# Tuning a nanobody against a rubrerythrin-domain protein

Target sequence: MKDITILKKVVAQELAAEKRYAEQVSMMCDGEVKEILAELKDEENRHKRECTVILKASDSKFNSDEFDKLIDMELNTLLCSSLPEMISFIELDIEREMEAAKLYEGYAEELHDEKLSNMLTNFMEDEKDHVEKLHAVLNKLKG

Starting nanobody sequence: DVQLVESGGGLVQPGGSLRLSCAASESISSIIYMAWYRQGPGEQRELVAVIDSGGYTSYADSVKGRFTISRDNAKNMVYLLMSNLRPEDTAVYYCNRGRSNPWGQGTQVTVSS

This is the structural model for those sequences.
Amino acid sequence: MKDITILKKVVAQELAAEKRYAEQVSMMCDGEVKEILAELKDEENRHKRECTVILKASDSKFNSDEFDKLIDMELNTLLCSSLPEMISFIELDIEREMEAAKLYEGYAEELHDEKLSNMLTNFMEDEKDHVEKLHAVLNKLKG
Amino acid sequence: DVQLVESGGGLVQPGGSLRLSCAASESISSIIYMAWYRQGPGEQRELVAVIDSGGYTSYADSVKGRFTISRDNAKNMVYLLMSNLRPEDTAVYYCNRGRSNPWGQGTQVTVSS
Repeated sequence: MKDITILKKVVAQELAAEKRYAEQVSMMCDGEVKEILAELKDEENRHKRECTVILKASDSKFNSDEFDKLIDMELNTLLCSSLPEMISFIELDIEREMEAAKLYEGYAEELHDEKLSNMLTNFMEDEKDHVEKLHAVLNKLKG
Repeated sequence: DVQLVESGGGLVQPGGSLRLSCAASESISSIIYMAWYRQGPGEQRELVAVIDSGGYTSYADSVKGRFTISRDNAKNMVYLLMSNLRPEDTAVYYCNRGRSNPWGQGTQVTVSS
């Protein structure tokens, strides 16, 4: 069904975002920035889990194995990415978060289930909040 | 650690083009960021281009509009298409995923008339 198809797209988007933030946490030596990126990783994980719970209940053929895996953050990295690399990663994050917010707004309008529509509207608002946090990170890195 | 082997460098005239290749020893489909760097004579290594796993790209200002990074996950390859080359693009070019991954030997690009 259309709603299930949309949710599968959303959960894939959230998994990709979670992995991206987890990788960035392992690359960042600035403790304050690292904590912000870890927070963003956890929020994407929450979005992923909310979608996965619904998909498991709604589609008996949905294989959740990849989405249920714990995505580890490397806490003891010995080498950090350079400042230009991190700036580039954060700029790419901003683009992706803005795209996600736009996609989720559109999906929320397409969904028939009111609870799912409200959930995606909340996700869209969270992604906009992420953009604000990422701009703050970028300003700190550019200094 | 992923072993990365750069190739495709050479001598080229200003305004010319080259396509650099980066062959990975393992699947790159799960590697979030792949990047090209360069190091000119007596200079520090600098970031040239980044591509993420979803295909979004970022470029150093000095190469925007002239260079294109791409990746082919099926072939475990990363490419850098360099157009309208200038003498200041002369450098050894390296492919890497950043972090603690060892650097390869790089591939020399020389732009001179």

The target is a rubrerythrin diiron-binding domain-containing protein from a Candidatus Woesearchaeota archaeon. Its helical binding site combines hydrophobic residues (Met27, Pro84, Phe89, Leu92), acids (Glu23, Glu85, Glu91, Asp93, Glu99), bases (Lys19, Arg20, Arg96) and the polar Gln24, Ser26 and Ser88.

All structures and outcomes here are computed, not measured, so real binding may differ. Each round modifies the baseline, the best design so far. Numbering is sequential along each chain and follows no antibody scheme.

## CDR2 and CDR3

Round 1. Binder Tyr56 rests against target Glu95 and Arg96 and hydrogen-bonds to Glu99. Binder Ser58 hydrogen-bonds to target Ser88 and touches Leu92, while binder Arg99 grazes target Leu79 and Ser81. What follows from Tyr56→Ile, Ser58→Lys and Arg99→Asp together?

Prediction: Predicted affinity falls, and the starting design remains the baseline. The variant cannot be placed reliably on the target. Lost hydrogen bonds or the charge reversal could be responsible, but their effects cannot be separated.

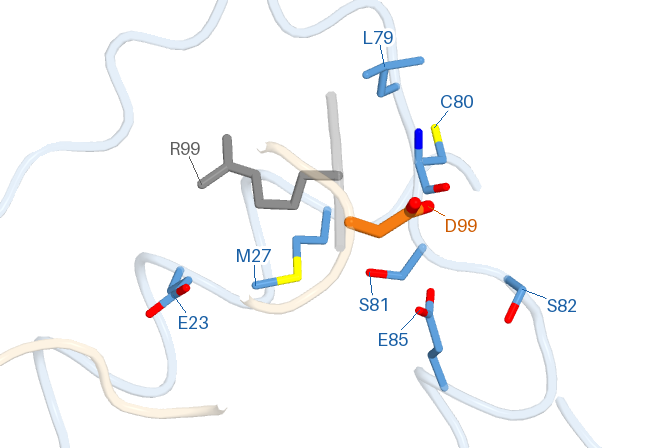
Arg99→Asp, with the old side chain gray, the new one orange, and target residues including Glu23, Leu79 and Ser81 blue. In every panel, a dashed line is a polar contact in that particular model; only those that persist from model to model count as bonds in the text.

Round 2. Binder Gly98, in CDR3, makes only glancing contact with target Glu85. What does Gly98→Glu do?

Prediction: Predicted affinity is about level, so the baseline keeps glycine. The glutamate lies against target Met27 and Phe89, but brings its negative charge near target Glu23. Repulsion may cancel the benefit of the added packing.

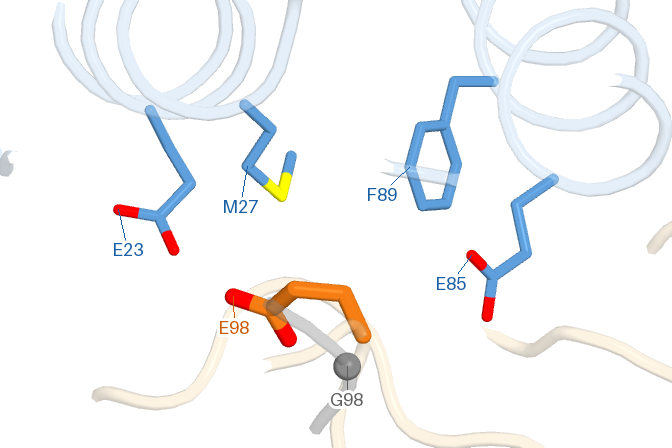
Gly98→Glu among target Glu23, Met27, Glu85 and Phe89.

Round 3. Binder Ser100 just brushes target Leu79. How does Ser100→Val fare?

Prediction: Modelled affinity falls, and serine stays. No dependable pose emerges, and so faint an original contact explains little. Valine branches right beside the backbone, which may disturb the loop's shape.

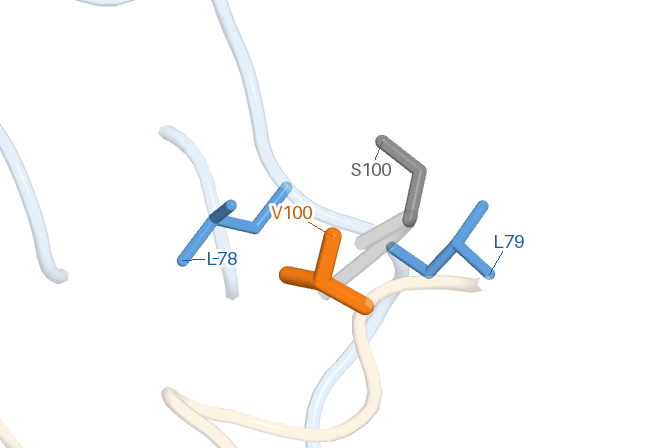
Ser100→Val beside target Leu78 and Leu79.

## Around target Phe89, Leu92 and Arg96

Round 4. Binder Tyr33 hydrogen-bonds to target Gln24 and, like binder Val50, leans on target Phe89. Binder Thr57 scarcely reaches target Leu92. What is expected of Tyr33→Asp, Val50→Thr and Thr57→Pro?

Prediction: The set is dropped because predicted affinity falls. Its contacts are uncertain. More polar side chains probably suit the target's Phe89 ring less well, and proline may distort CDR2, though no single substitution can be blamed.

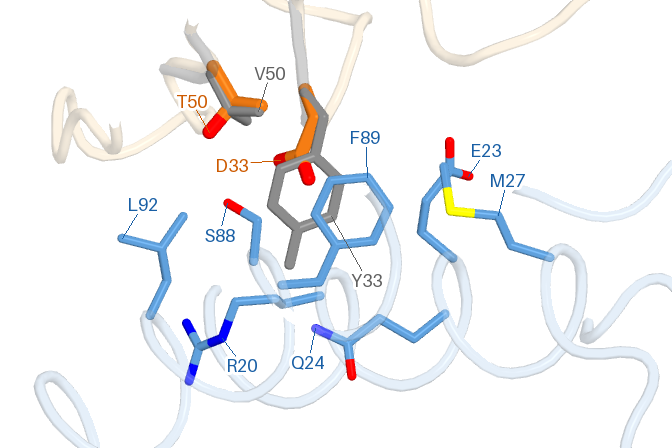
Tyr33→Asp and Val50→Thr laid onto the earlier pose, with target Gln24, Phe89 and Leu92.

Round 5. Binder Tyr56 and Ser58 still hydrogen-bond to target Glu99 and Ser88 respectively, and binder Arg97 skims target Glu23. What happens with Tyr56→Lys, Ser58→Thr and Arg97→Asn?

Prediction: Predicted affinity rises, and all three substitutions enter the baseline. Binder Lys56 lies along target Leu92, Glu95 and Arg96 and forms a salt bridge with Glu99. Binder Thr58 sits against target Ser88 and Leu92, while binder Asn97 grazes target Met27. Lysine plausibly suits this spot because its carbon chain can pack while its charged tip reaches an acid, but the credit belongs to the set.

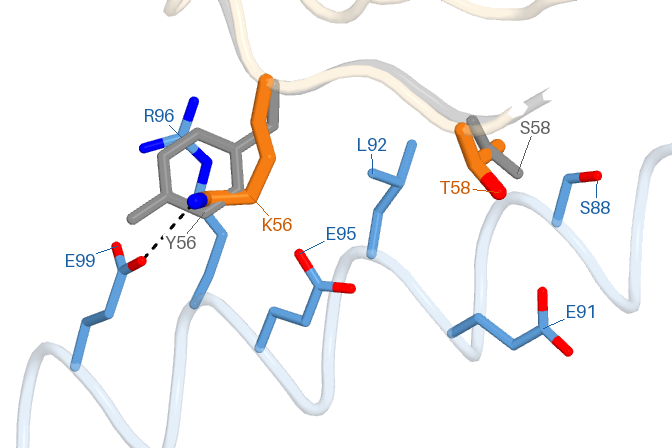
Tyr56→Lys and Ser58→Thr facing target Ser88, Leu92, Glu95, Arg96 and Glu99.

Round 6. Binder Gly54, in CDR2, lightly touches target Arg96. What is the effect of Gly54→Thr?

Prediction: Computed affinity falls sharply, leaving the baseline unchanged. The complex is too uncertain to show new contacts. Glycine fits tight spaces and allows backbone angles that other residues resist, and either property may matter here.

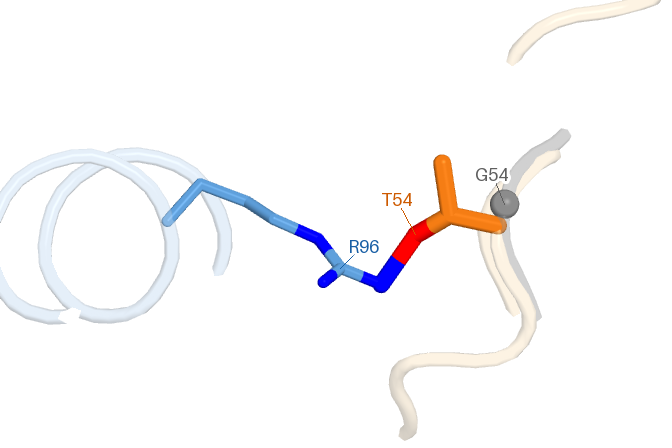
Gly54→Thr near target Arg96.

Round 7. The same binder glycine remains at the edge of target Arg96. What about Gly54→Ala?

Prediction: Again the fall in predicted affinity is large, and glycine is retained. This variant also lacks a trustworthy pose. Since even a methyl group is costly, the loop probably depends on glycine's flexibility or its lack of a side chain.

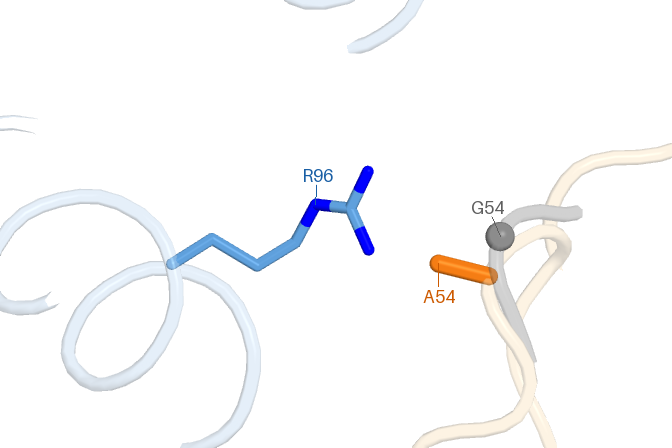
Gly54→Ala near target Arg96.

## The loops between target Glu23 and Arg96

Round 8. In the current baseline, binder Arg99 lies against target Glu23 and Met27, making a salt bridge with the former. How does Arg99→Thr compare?

Prediction: Expected affinity falls steeply, so arginine stays. No clear binding arrangement is found. Threonine is short and neutral, and likely replaces neither arginine's reach nor its attraction to the acid.

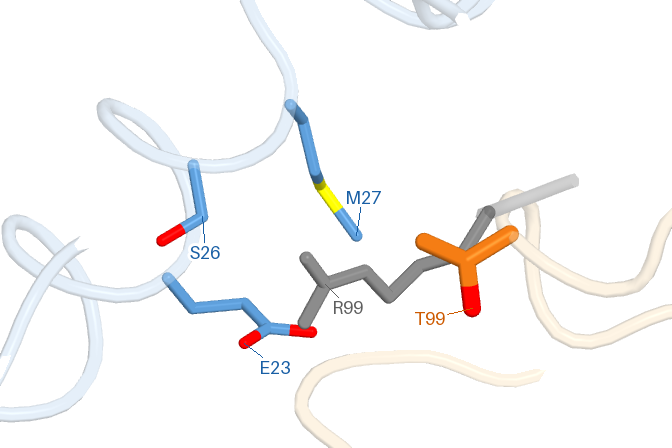
Arg99→Thr laid onto the earlier pose, with target Glu23, Ser26 and Met27.

Round 9. Binder Ile32 contacts target Arg20 and Glu23, binder Gly54 grazes target Arg96, and the backbone of binder Gly98 hydrogen-bonds to target Ser81. What do Ile32→Tyr, Gly54→Gln and Gly98→Lys produce?

Prediction: They bring a large fall in predicted affinity, and none is kept. The binder's placement is unresolved. Rounds 6 and 7 suggest that losing Gly54 could suffice, so little can be concluded about the other substitutions.

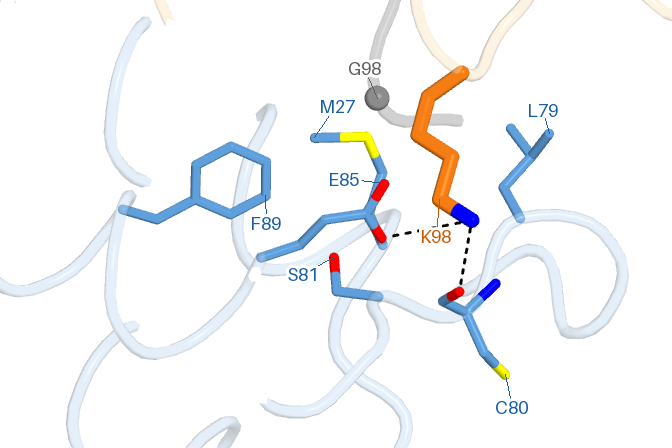
Gly98→Lys with target Met27, Ser81, Glu85 and Phe89.

Round 10. Binder Val50 meets target Phe89. Binder Asp52 forms a salt bridge with target Arg96, which binder Gly55 only brushes. Where do Val50→Ile, Asp52→Ser and Gly55→Ser lead?

Prediction: Modelled affinity falls far below that of the baseline, which stands. Without a reliable pose, removal of the salt bridge is a reasonable suspect, although extra bulk at position 50 or a stiffer loop could contribute.

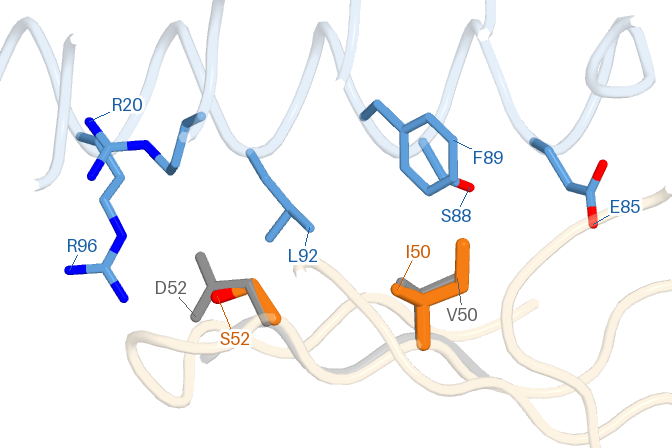
Val50→Ile and Asp52→Ser laid onto the earlier pose, with target Phe89, Leu92 and Arg96.

Round 11. Binder Lys56 and Arg99 pair with target Glu99 and Glu23 respectively, and binder Gly98 has its backbone hydrogen bond to target Ser81. What results from Lys56→Ile, Gly98→Leu and Arg99→Asp?

Prediction: Predicted affinity falls heavily, and the set is discarded. New contacts cannot be assigned. Removing positive partners of target acids, and putting a negative charge in place of one, probably hurts. Leucine's own effect is unknown.

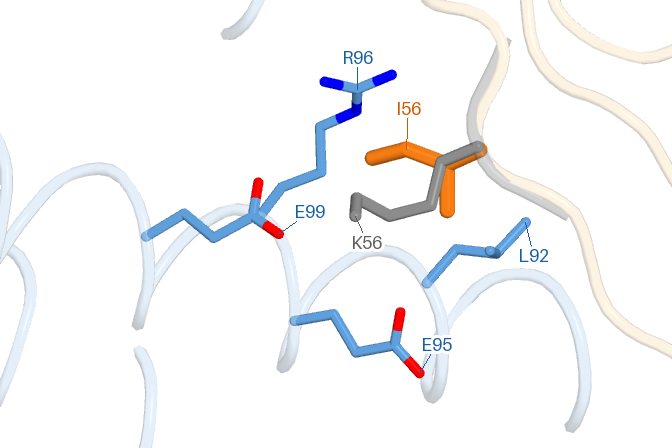
Lys56→Ile laid onto the earlier pose, with target Leu92, Glu95, Arg96 and Glu99.

## CDR3 and the surface near target Met27 and Leu79

Round 12. Binder Ser100 now rests against target Leu79. What does Ser100→Leu change?

Prediction: Computed affinity rises, and Leu100 joins the baseline. The leucine has no persistent contact with the target. Elsewhere, binder Thr58 gains a hydrogen bond to target Glu91, and binder Arg99 gains one to the backbone of target Leu79. The benefit therefore seems indirect, perhaps through loop shape. Leucine branches farther from the backbone than valine, which may explain the contrast with round 3, though the baseline also differs.

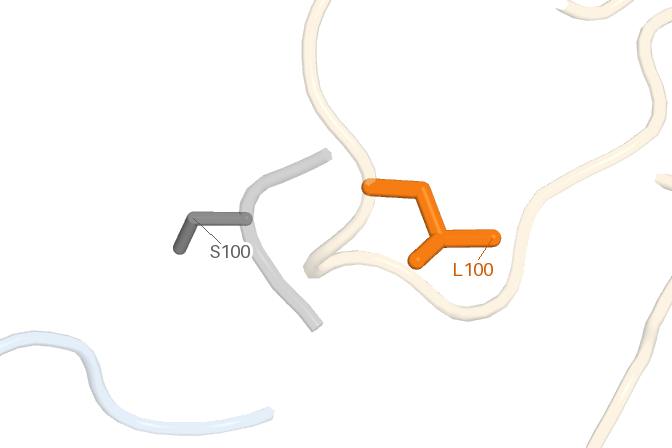
Ser100→Leu, with the old binder laid onto the new pose and no target residue near enough to draw.

Round 13. Binder Ile32 touches target Lys19, Arg20 and Glu23, and binder Val50 touches target Ser88 and Phe89. Binder Arg99 lies on target Met27 and hydrogen-bonds to the Leu79 backbone. How do Ile32→Tyr, Val50→Thr and Arg99→Ser fare?

Prediction: The baseline holds, as predicted affinity falls a long way. The variant has no well-defined pose. Serine likely cannot span arginine's contacts, and the larger tyrosine or more polar threonine may also upset packing.

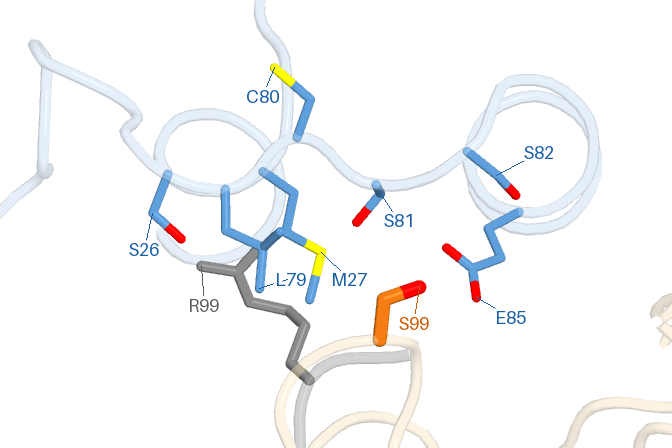
Arg99→Ser laid onto the earlier pose, with target Ser26, Met27 and Leu79.

Round 14. Binder Gly98 now has only marginal contact with target Leu79 and Glu85. What is expected of Gly98→Phe?

Prediction: Predicted affinity rises, and Phe98 is carried forward. Its ring settles against target Met27, Glu85 and Phe89, probably supplying the packing seen in round 2 without the repulsive charge. Binder Tyr33 gains packing against target Glu23 and Gln24, and binder Arg99 trades its bond to target Leu79 for a salt bridge with Glu23. Binder Val50 loses its packing with target Phe89, and binder Thr58 its hydrogen bond to target Glu91.

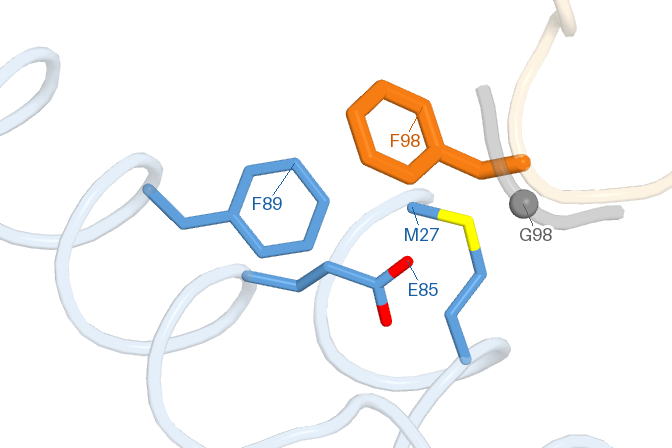
Gly98→Phe with target Met27, Glu85 and Phe89.

Round 15. Binder Arg99 pairs with target Glu23 and hydrogen-bonds to Ser26. What does Arg99→Ser do alone?

Prediction: Expected affinity falls sharply, and arginine is kept. The nanobody adopts a different pose, in which its Ser99 hydrogen-bonds to target Glu66. Together with round 8, this suggests that the long, positive side chain helps hold CDR3 at the site.

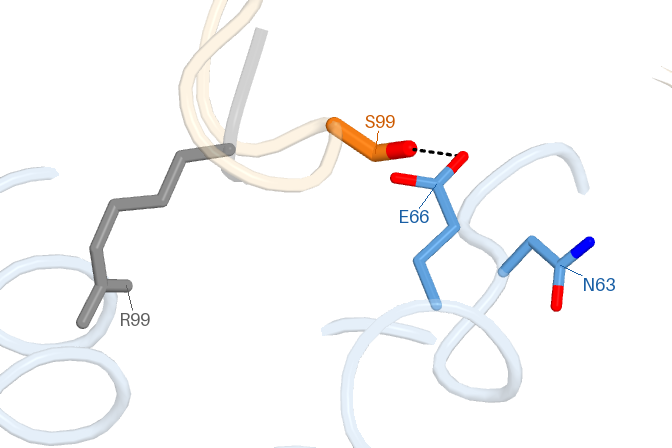
Arg99→Ser, with the old binder laid onto the new pose beside target Asn63 and Glu66.

## The whole interface

The best design comes from round 14 and carries Tyr56→Lys, Ser58→Thr, Arg97→Asn, Gly98→Phe and Ser100→Leu. Its predicted affinity is far above that of the starting nanobody, and its interface is modelled with confidence.

Final sequence: DVQLVESGGGLVQPGGSLRLSCAASESISSIIYMAWYRQGPGEQRELVAVIDSGGKTTYADSVKGRFTISRDNAKNMVYLLMSNLRPEDTAVYYCNNFRLNPWGQGTQVTVSS

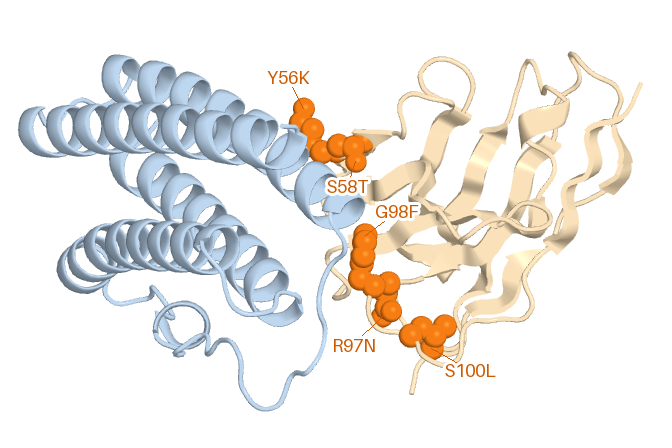
The final complex, with the target pale blue, the binder pale orange and side chains that differ from the start as orange spheres.

The predictions favor a binder with aromatic side chains at the center and complementary charges around them. Binder Tyr33 and Phe98 cover target Phe89, reaching Leu92 and Met27 respectively, and the small binder Thr58 also meets target Leu92. Binder Arg99, Lys56 and Asp52 pair with target Glu23, Glu99 and Arg96 in turn, although only the arginine is tested alone.

Binder Ile32 adds aliphatic packing along target Lys19, Arg20 and Glu23. In the binder's unvaried framework, Tyr37 hydrogen-bonds to target Glu85, and Leu47 lies against target Pro84 and Glu85. The predictions also favor binder Gly54 and Leu100, apparently for loop shape.

They disfavor adding a side chain at binder position 54, shortening Arg99 to a neutral residue, or placing valine at 100, and an acid at 98 brings no gain. Combinations that remove the salt bridges or make the partners of target Phe89 more polar are also predicted to bind less well.